The target is a DUF4132 domain-containing protein from a Streptosporangiales bacterium, possibly a single domain of it.

Target sequence: MQNPRWHRVVGNLVYTLMYERALDDDLVEHRANALLVEPFHGFSQDEEYAAINETLMSGDELTGLPPTPQHGEEHLRDFLTRVRDRLDAKRPWPDLPFVTRDDSEWNAFTGGPVIARLHSDEGAVRSHLRRHFGPVEVAEGRRKVLILRLRSGDEVALITPWWRDNEEHIAVIQHPDSDRSANEVLTAFRDATGYGADAITDLTAGRSGMS

Starting design, a 73-residue minibinder: SIEEKIEYFQNFIDYMESPDAEDLKKIVKLILKEGKLTPEEKEQLKNSIDFAIKNKGVDKEDFKDIYKLIDKN

A model of the two together, with the target as the first chain:
Amino acid sequence: MQNPRWHRVVGNLVYTLMYERALDDDLVEHRANALLVEPFHGFSQDEEYAAINETLMSGDELTGLPPTPQHGEEHLRDFLTRVRDRLDAKRPWPDLPFVTRDDSEWNAFTGGPVIARLHSDEGAVRSHLRRHFGPVEVAEGRRKVLILRLRSGDEVALITPWWRDNEEHIAVIQHPDSDRSANEVLTAFRDATGYGADAITDLTAGRSGMS
Amino acid sequence: SIEEKIEYFQNFIDYMESPDAEDLKKIVKLILKEGKLTPEEKEQLKNSIDFAIKNKGVDKEDFKDIYKLIDKN
């Protein structure tokens, strides 16, 4: 049976405990803050909270996730409960400039307009956004994608390689179902990410194929 | 699966402000024991270690043997 999507949130969180000796209040606070400020790849704050809560309500075994032999089921469950309670105590949660979406959502971006060329490589983007790219399969082979939902509500996909003359540069692709103009989406992208004009070739003016 | 454990490793590095270099090396070794990695999977591991060295305060000298182990896999 395939692991459900919530398994990845709780699996990631339990995985971070592998070498922690004590599941104390300082660790609870640290993990709760991290879940709010830098959600795991492909999850929003709300999705992480829901995954933790559903796991706790379901009674599913936590020790059956990635192996963490130094912490027993009762201790892991208590820790998750305390993290959930701490997340509740921190409401209202901060409004993030963007969150990442699951890599599988790339399928919905196929054929979307390329609105910008980002003059940065995968590693530099990871340093700037603090988010990593994930692998996807396309007709031409394997690529790497980072899908963002911006604070504006717009969605963009960053994908590499794309440009034959520089395989490190990244394409910024607008969701094809968007009813927003390419200029509006690119502006929202720059506002949310902090990328300036010197980092980007604006391709919104040359987009005759948008429709 | 190897793919799943690499994703956990990448999230671990992003999530941790100052990860312990010895913990990172132990995790990489556990992944390498799972089996043979594809060239892309080796690149993902190396890129994540590169990122940790650049942004997370770990010393690159602590990792040169790990790069060799990844390549040798």

The binder's first helix lays Y8, N11, F12 and Y15 against a surface that includes target N12, Y15, T16 and F40, while binder D14 forms a salt bridge with target R126. Its second helix meets target Y19, and its third reaches target R126, S127 and R142.

All structures and binding outcomes here are computational estimates, and none has been measured. Each design mutates the running best, initially the starting design. Residues belong to the binder unless labelled as the target's.

## Design 1: E4L/Q10R

Benchmarked against the running best, E4L/Q10R ranks about equally for predicted binding. In the first helix, L4 gives up a hydrogen bond to target N3. R10 hydrogen-bonds to target H132 but loses the backbone bond to target R126. Gains and losses may cancel, and the starting design is retained.

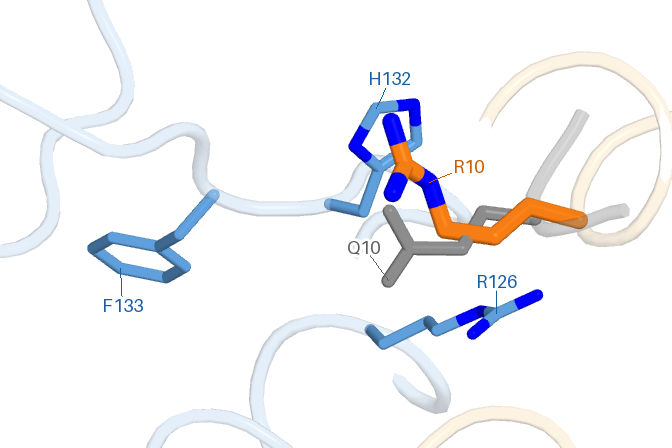
Q10R near target R126, H132 and F133, with the old side chain gray, the new one orange and target residues blue. In every panel, a dashed line is a polar contact in that particular model; the text goes by what most predictions agree on, which may be fewer bonds.

## Design 2: D23E/F51L

With D23E/F51L, predicted association is strongly disfavored relative to the running best. D23 lay against target Y19, and F51 against target R126 and S127. Leucine may cover that arginine less well than a flat ring, but the variant has no reliable placement and neither mutation is isolated.

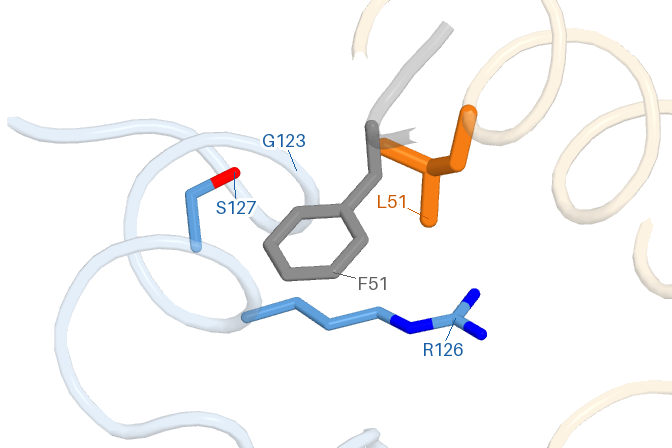
F51L beside target G123, R126 and S127.

## Design 3: E40K

E40K is predicted to underperform the running best by a wide margin. E40, in the third helix, formed a salt bridge with target R142. The new pose is uncertain, but replacing that attraction with two neighboring positive charges is a likely cause.

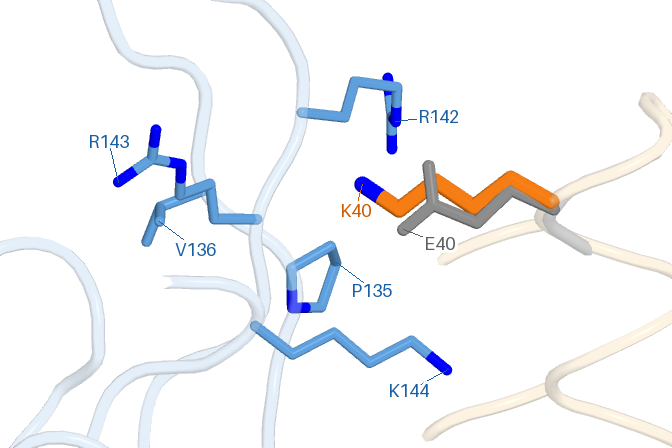
E40K, overlaid on the earlier pose, near target R142, R143 and K144.

## Design 4: I27F/K68E

With I27F/K68E, binding is expected to increase relative to the running best. In the second helix, I27 touched target Y15 and Y19; the larger F27 meets target Y15 and M18, while F12 gains contact with target Y19. Position 68 makes no consistent contact either way, so fuller hydrophobic packing is the likelier, though unisolated, explanation. Both mutations are carried forward.

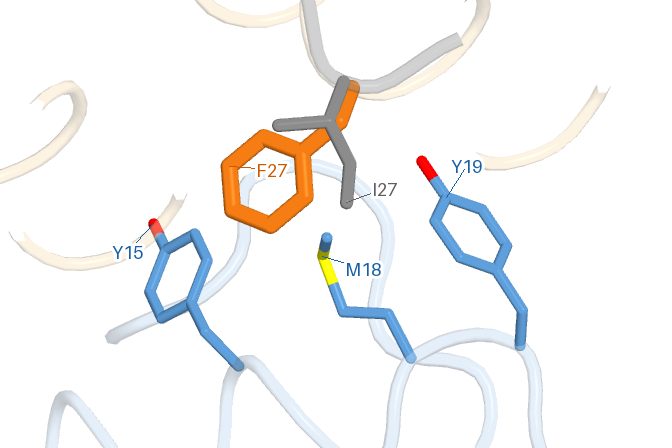
I27F among target Y15, M18 and Y19.

## Design 5: I13D/F51E

I13D/F51E is predicted to reduce affinity sharply compared with the running best. I13 only grazed target R126, while F51 rested on it. Acids might seem suited to an arginine, but losing hydrophobic side chains could weaken the interface or the binder's fold. No dependable pose emerges to settle this.

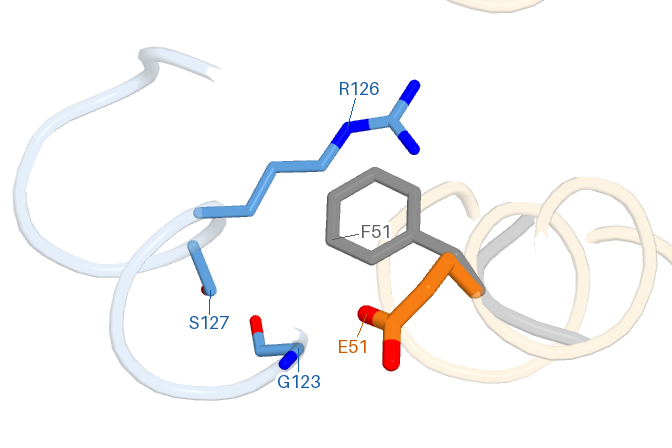
F51E, overlaid on the earlier pose, near target G123, R126 and S127.

## Design 6: N11D/E34Q

N11D/E34Q is modelled as a much worse binder than the running best. D11 keeps the hydrogen bond to target N12 but loses close packing with target N12 and F40. Position 34 has no stable contact before or after, so the cost may lie in placing a charge beside the target's aromatic ring.

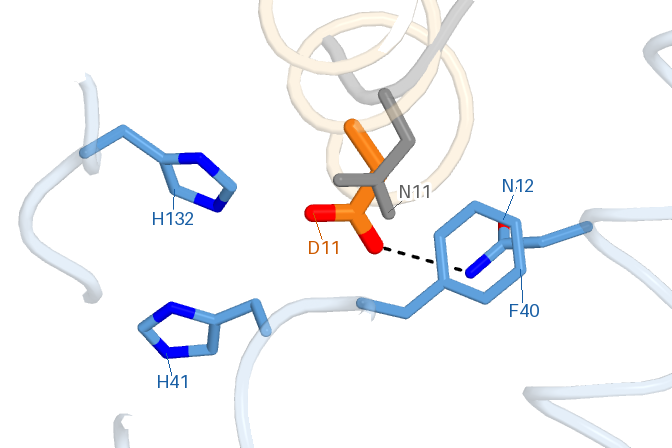
N11D near target N12, F40, H41 and H132.

## Design 7: Y8E/K56M

Against the running best, Y8E/K56M ranks far lower for predicted binding. Y8 covered target G11, N12 and Y15, while the loop residue K56 sat near the like-charged target R130. The variant cannot be placed reliably, but losing the ring plausibly outweighs any relief from repulsion.

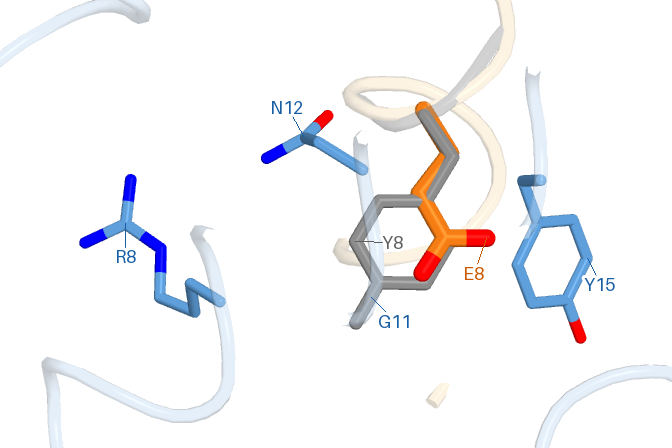
Y8E, overlaid on the earlier pose, near target R8, G11, N12 and Y15.

## Design 8: Y8W

For Y8W, computed association is heavily disfavored relative to the running best. W8 still meets target N12 and Y15, adding contact with target H7 and a hydrogen bond to target N12, but it leaves target G11. The shallow surface over that glycine may suit a single ring better than the bulkier indole.

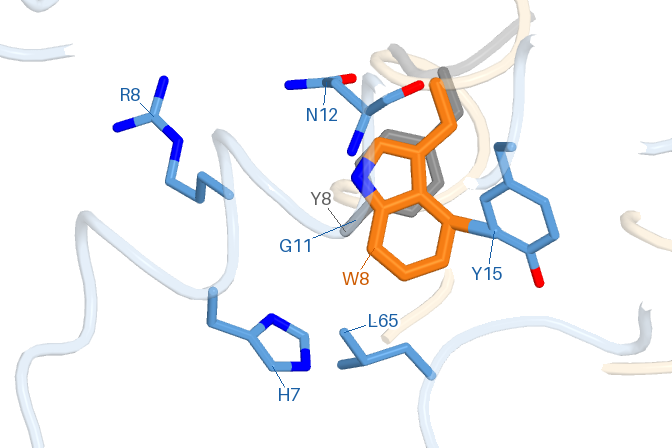
Y8W beside target H7, G11, N12 and Y15.

## Design 9: M16T

M16T is predicted to outperform the running best. M16, in the loop after the first helix, only brushed target T16, E20 and R31, and the threonine makes no lasting contact. The contacts do not explain the gain. M16T is carried forward.

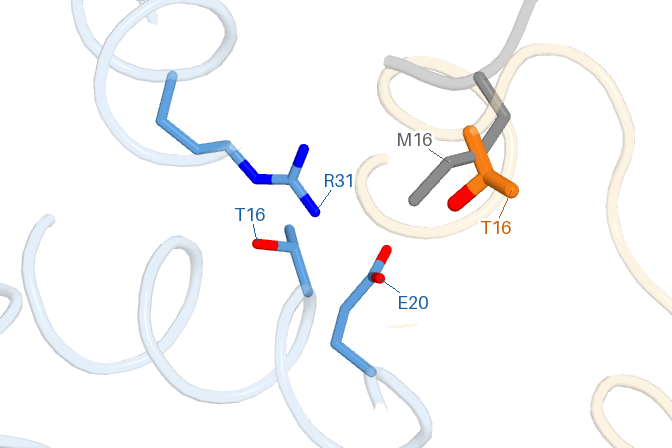
M16T near target T16, E20 and R31.

## Design 10: F27Y/E41Q

With F27Y/E41Q, binding is expected to fall far below the running best. Y27 retains contact with target Y15, M18 and Y19 and adds hydrogen bonds to the backbone of target Y15 and T16, but F12 loses target Y19. Position 41 stays off the interface. Accommodating the hydroxyl may disturb the surrounding packing.

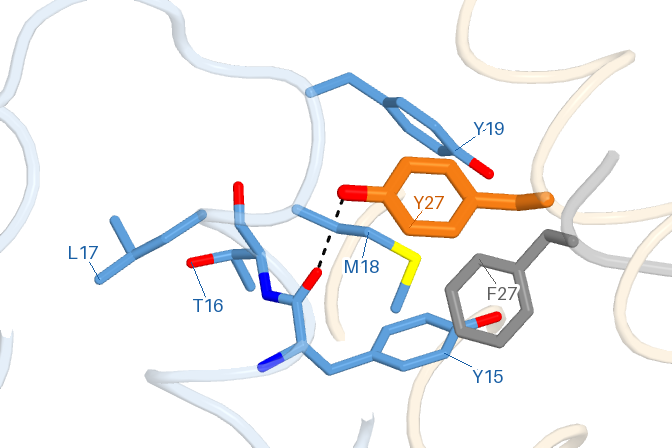
F27Y among target Y15, T16, M18 and Y19.

## Design 11: K5V/Y8D

K5V/Y8D is predicted to reduce affinity greatly compared with the running best. K5 lay along target Y15, which V5 hardly reaches. D8 keeps target Y15 but loses target G11 and N12. Both shorter side chains leave this target helix less covered, and either could contribute.

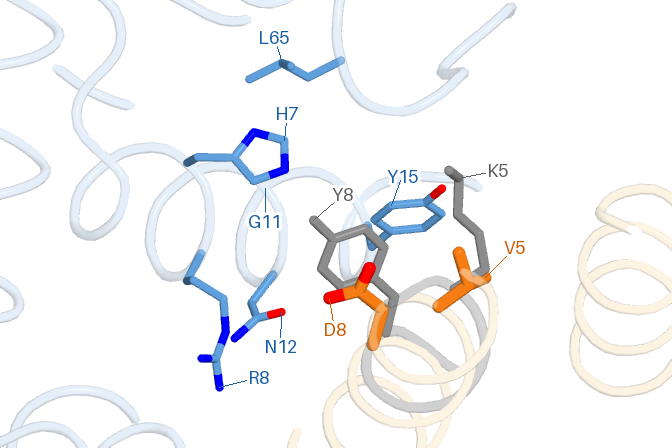
Y8D and K5V near target G11, N12 and Y15.

## Design 12: E4S/I13K

E4S/I13K is computed to be a far worse binder than the running best. E4 had only marginal contact with target H7 and R8, as did I13 with target R126. Lysine could repel that arginine or, like aspartate here, unsettle the fold, but without a reliable pose the cause remains open.

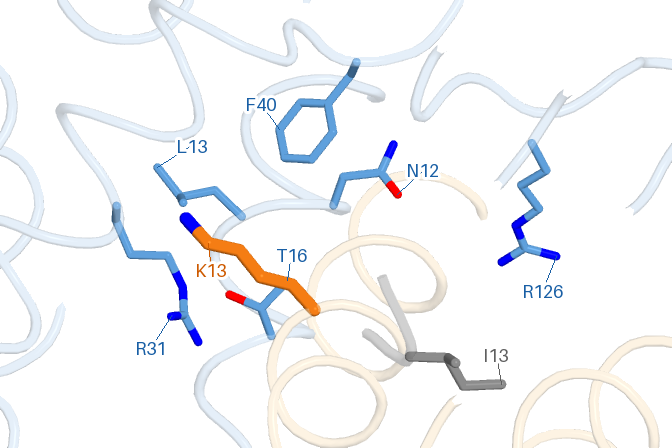
I13K, overlaid on the earlier pose, near target T16, F40 and R126.

## Design 13: Y8F/D14S

Benchmarked against the running best, Y8F/D14S ranks higher for predicted binding. F8 preserves the contacts with target G11, N12 and Y15, suggesting that the ring matters and the hydroxyl is dispensable. S14 replaces the salt bridge to target R126 with a hydrogen bond. Either mutation could supply the gain, and both are carried forward.

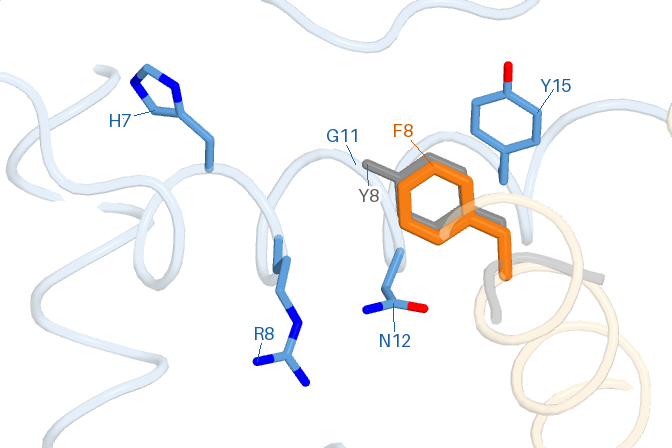
Y8F against target G11, N12 and Y15.

## Design 14: Y15V

With Y15V, predicted association is strongly disfavored relative to the running best. Binder Y15 nestled among target T16, R31, A34, L35 and F40 and hydrogen-bonded to the backbone of target A34 and E38. Valine keeps packing only with target T16 and A34. It appears too short to fill the pocket and has no hydroxyl to anchor it.

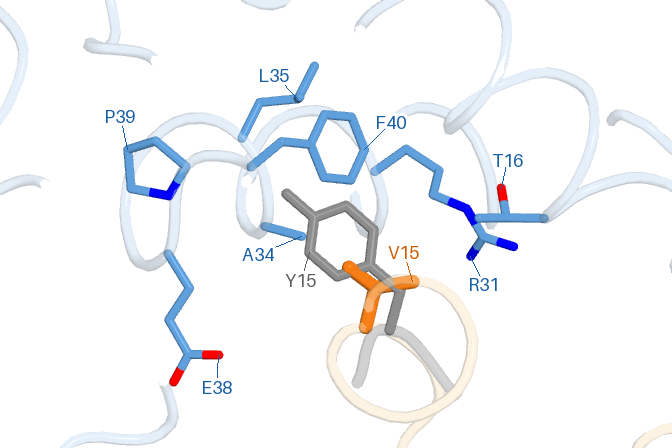
Y15V among target T16, R31, A34, L35, E38 and F40.

## Design 15: F27N/E40R

F27N/E40R is predicted to underperform the running best substantially. N27 hydrogen-bonds to target Y15 and Y19 but no longer packs with target M18 or Y19. R40 stays beside target R142 and loses target W162 and W163. Reduced hydrophobic contact and charge repulsion, as suspected for E40K, could both contribute.

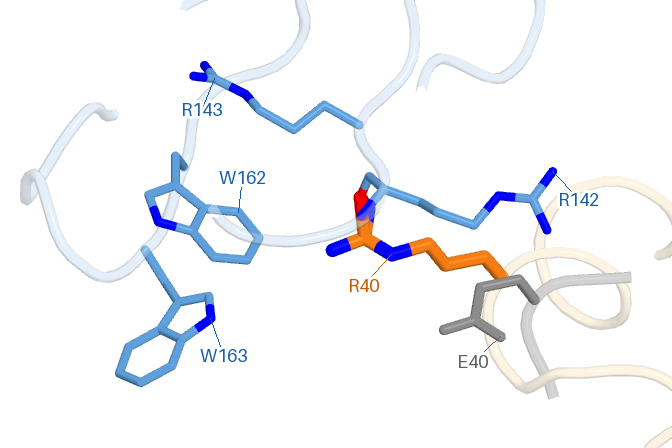
E40R near target R142, R143, W162 and W163.

## Design 16: D23E/N55F

With D23E/N55F, binding is expected to decrease steeply relative to the running best. E23 still rests on target Y19, whereas F55, in the third helix, touches target S127 without the asparagine's hydrogen bond. That lost bond may matter, but D23E also appears in design 2 and cannot be excluded.

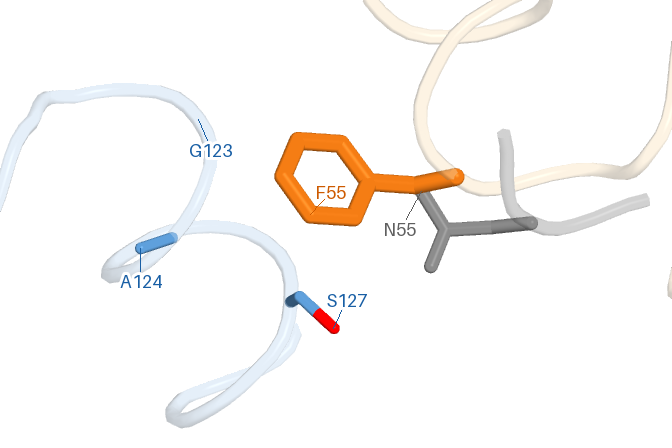
N55F beside target G123, A124 and S127.

## The overall best

Design 13 is the overall best, carrying Y8F/D14S/M16T/I27F/K68E. Its interface is confidently modelled, and its predicted binding is far better than that of the starting design.

Final sequence: SIEEKIEFFQNFISYTESPDAEDLKKFVKLILKEGKLTPEEKEQLKNSIDFAIKNKGVDKEDFKDIYELIDKN

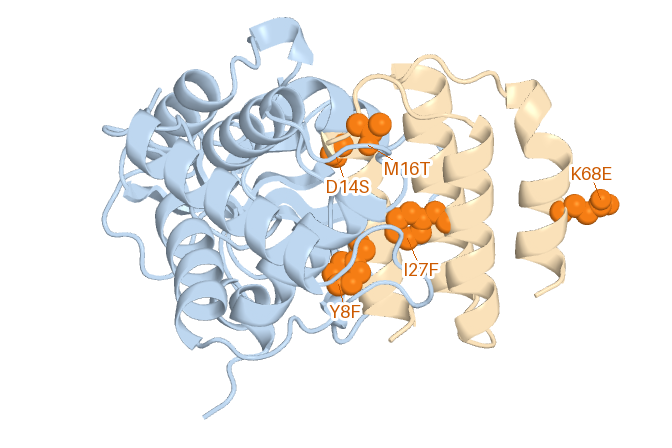
The final complex, with the target pale blue, the binder pale orange and side chains that differ from the start as orange spheres.

## What the target wants

The predictions favor an interface built on well-fitted aromatic rings: phenylalanine at binder position 8 over target G11, N12 and Y15, tyrosine at 15 in the pocket by target A34 and F40, and phenylalanine at 27 against target Y15, M18 and Y19. Around these, they favor glutamate at 40 beside target R142, and serine suffices at 14 opposite target R126. Threonine at 16 is preferred to methionine for reasons that remain unclear.

Single mutations argue against tryptophan at 8, valine at 15 and lysine at 40. Paired mutations, less conclusively, argue for keeping N11, I13, D23, F51 and N55, and against acids at 8 or polar groups at 27. New hydrogen bonds at 8 and 27 accompany large predicted losses, so the models appear to reward preserved packing at these sites over added polar contacts.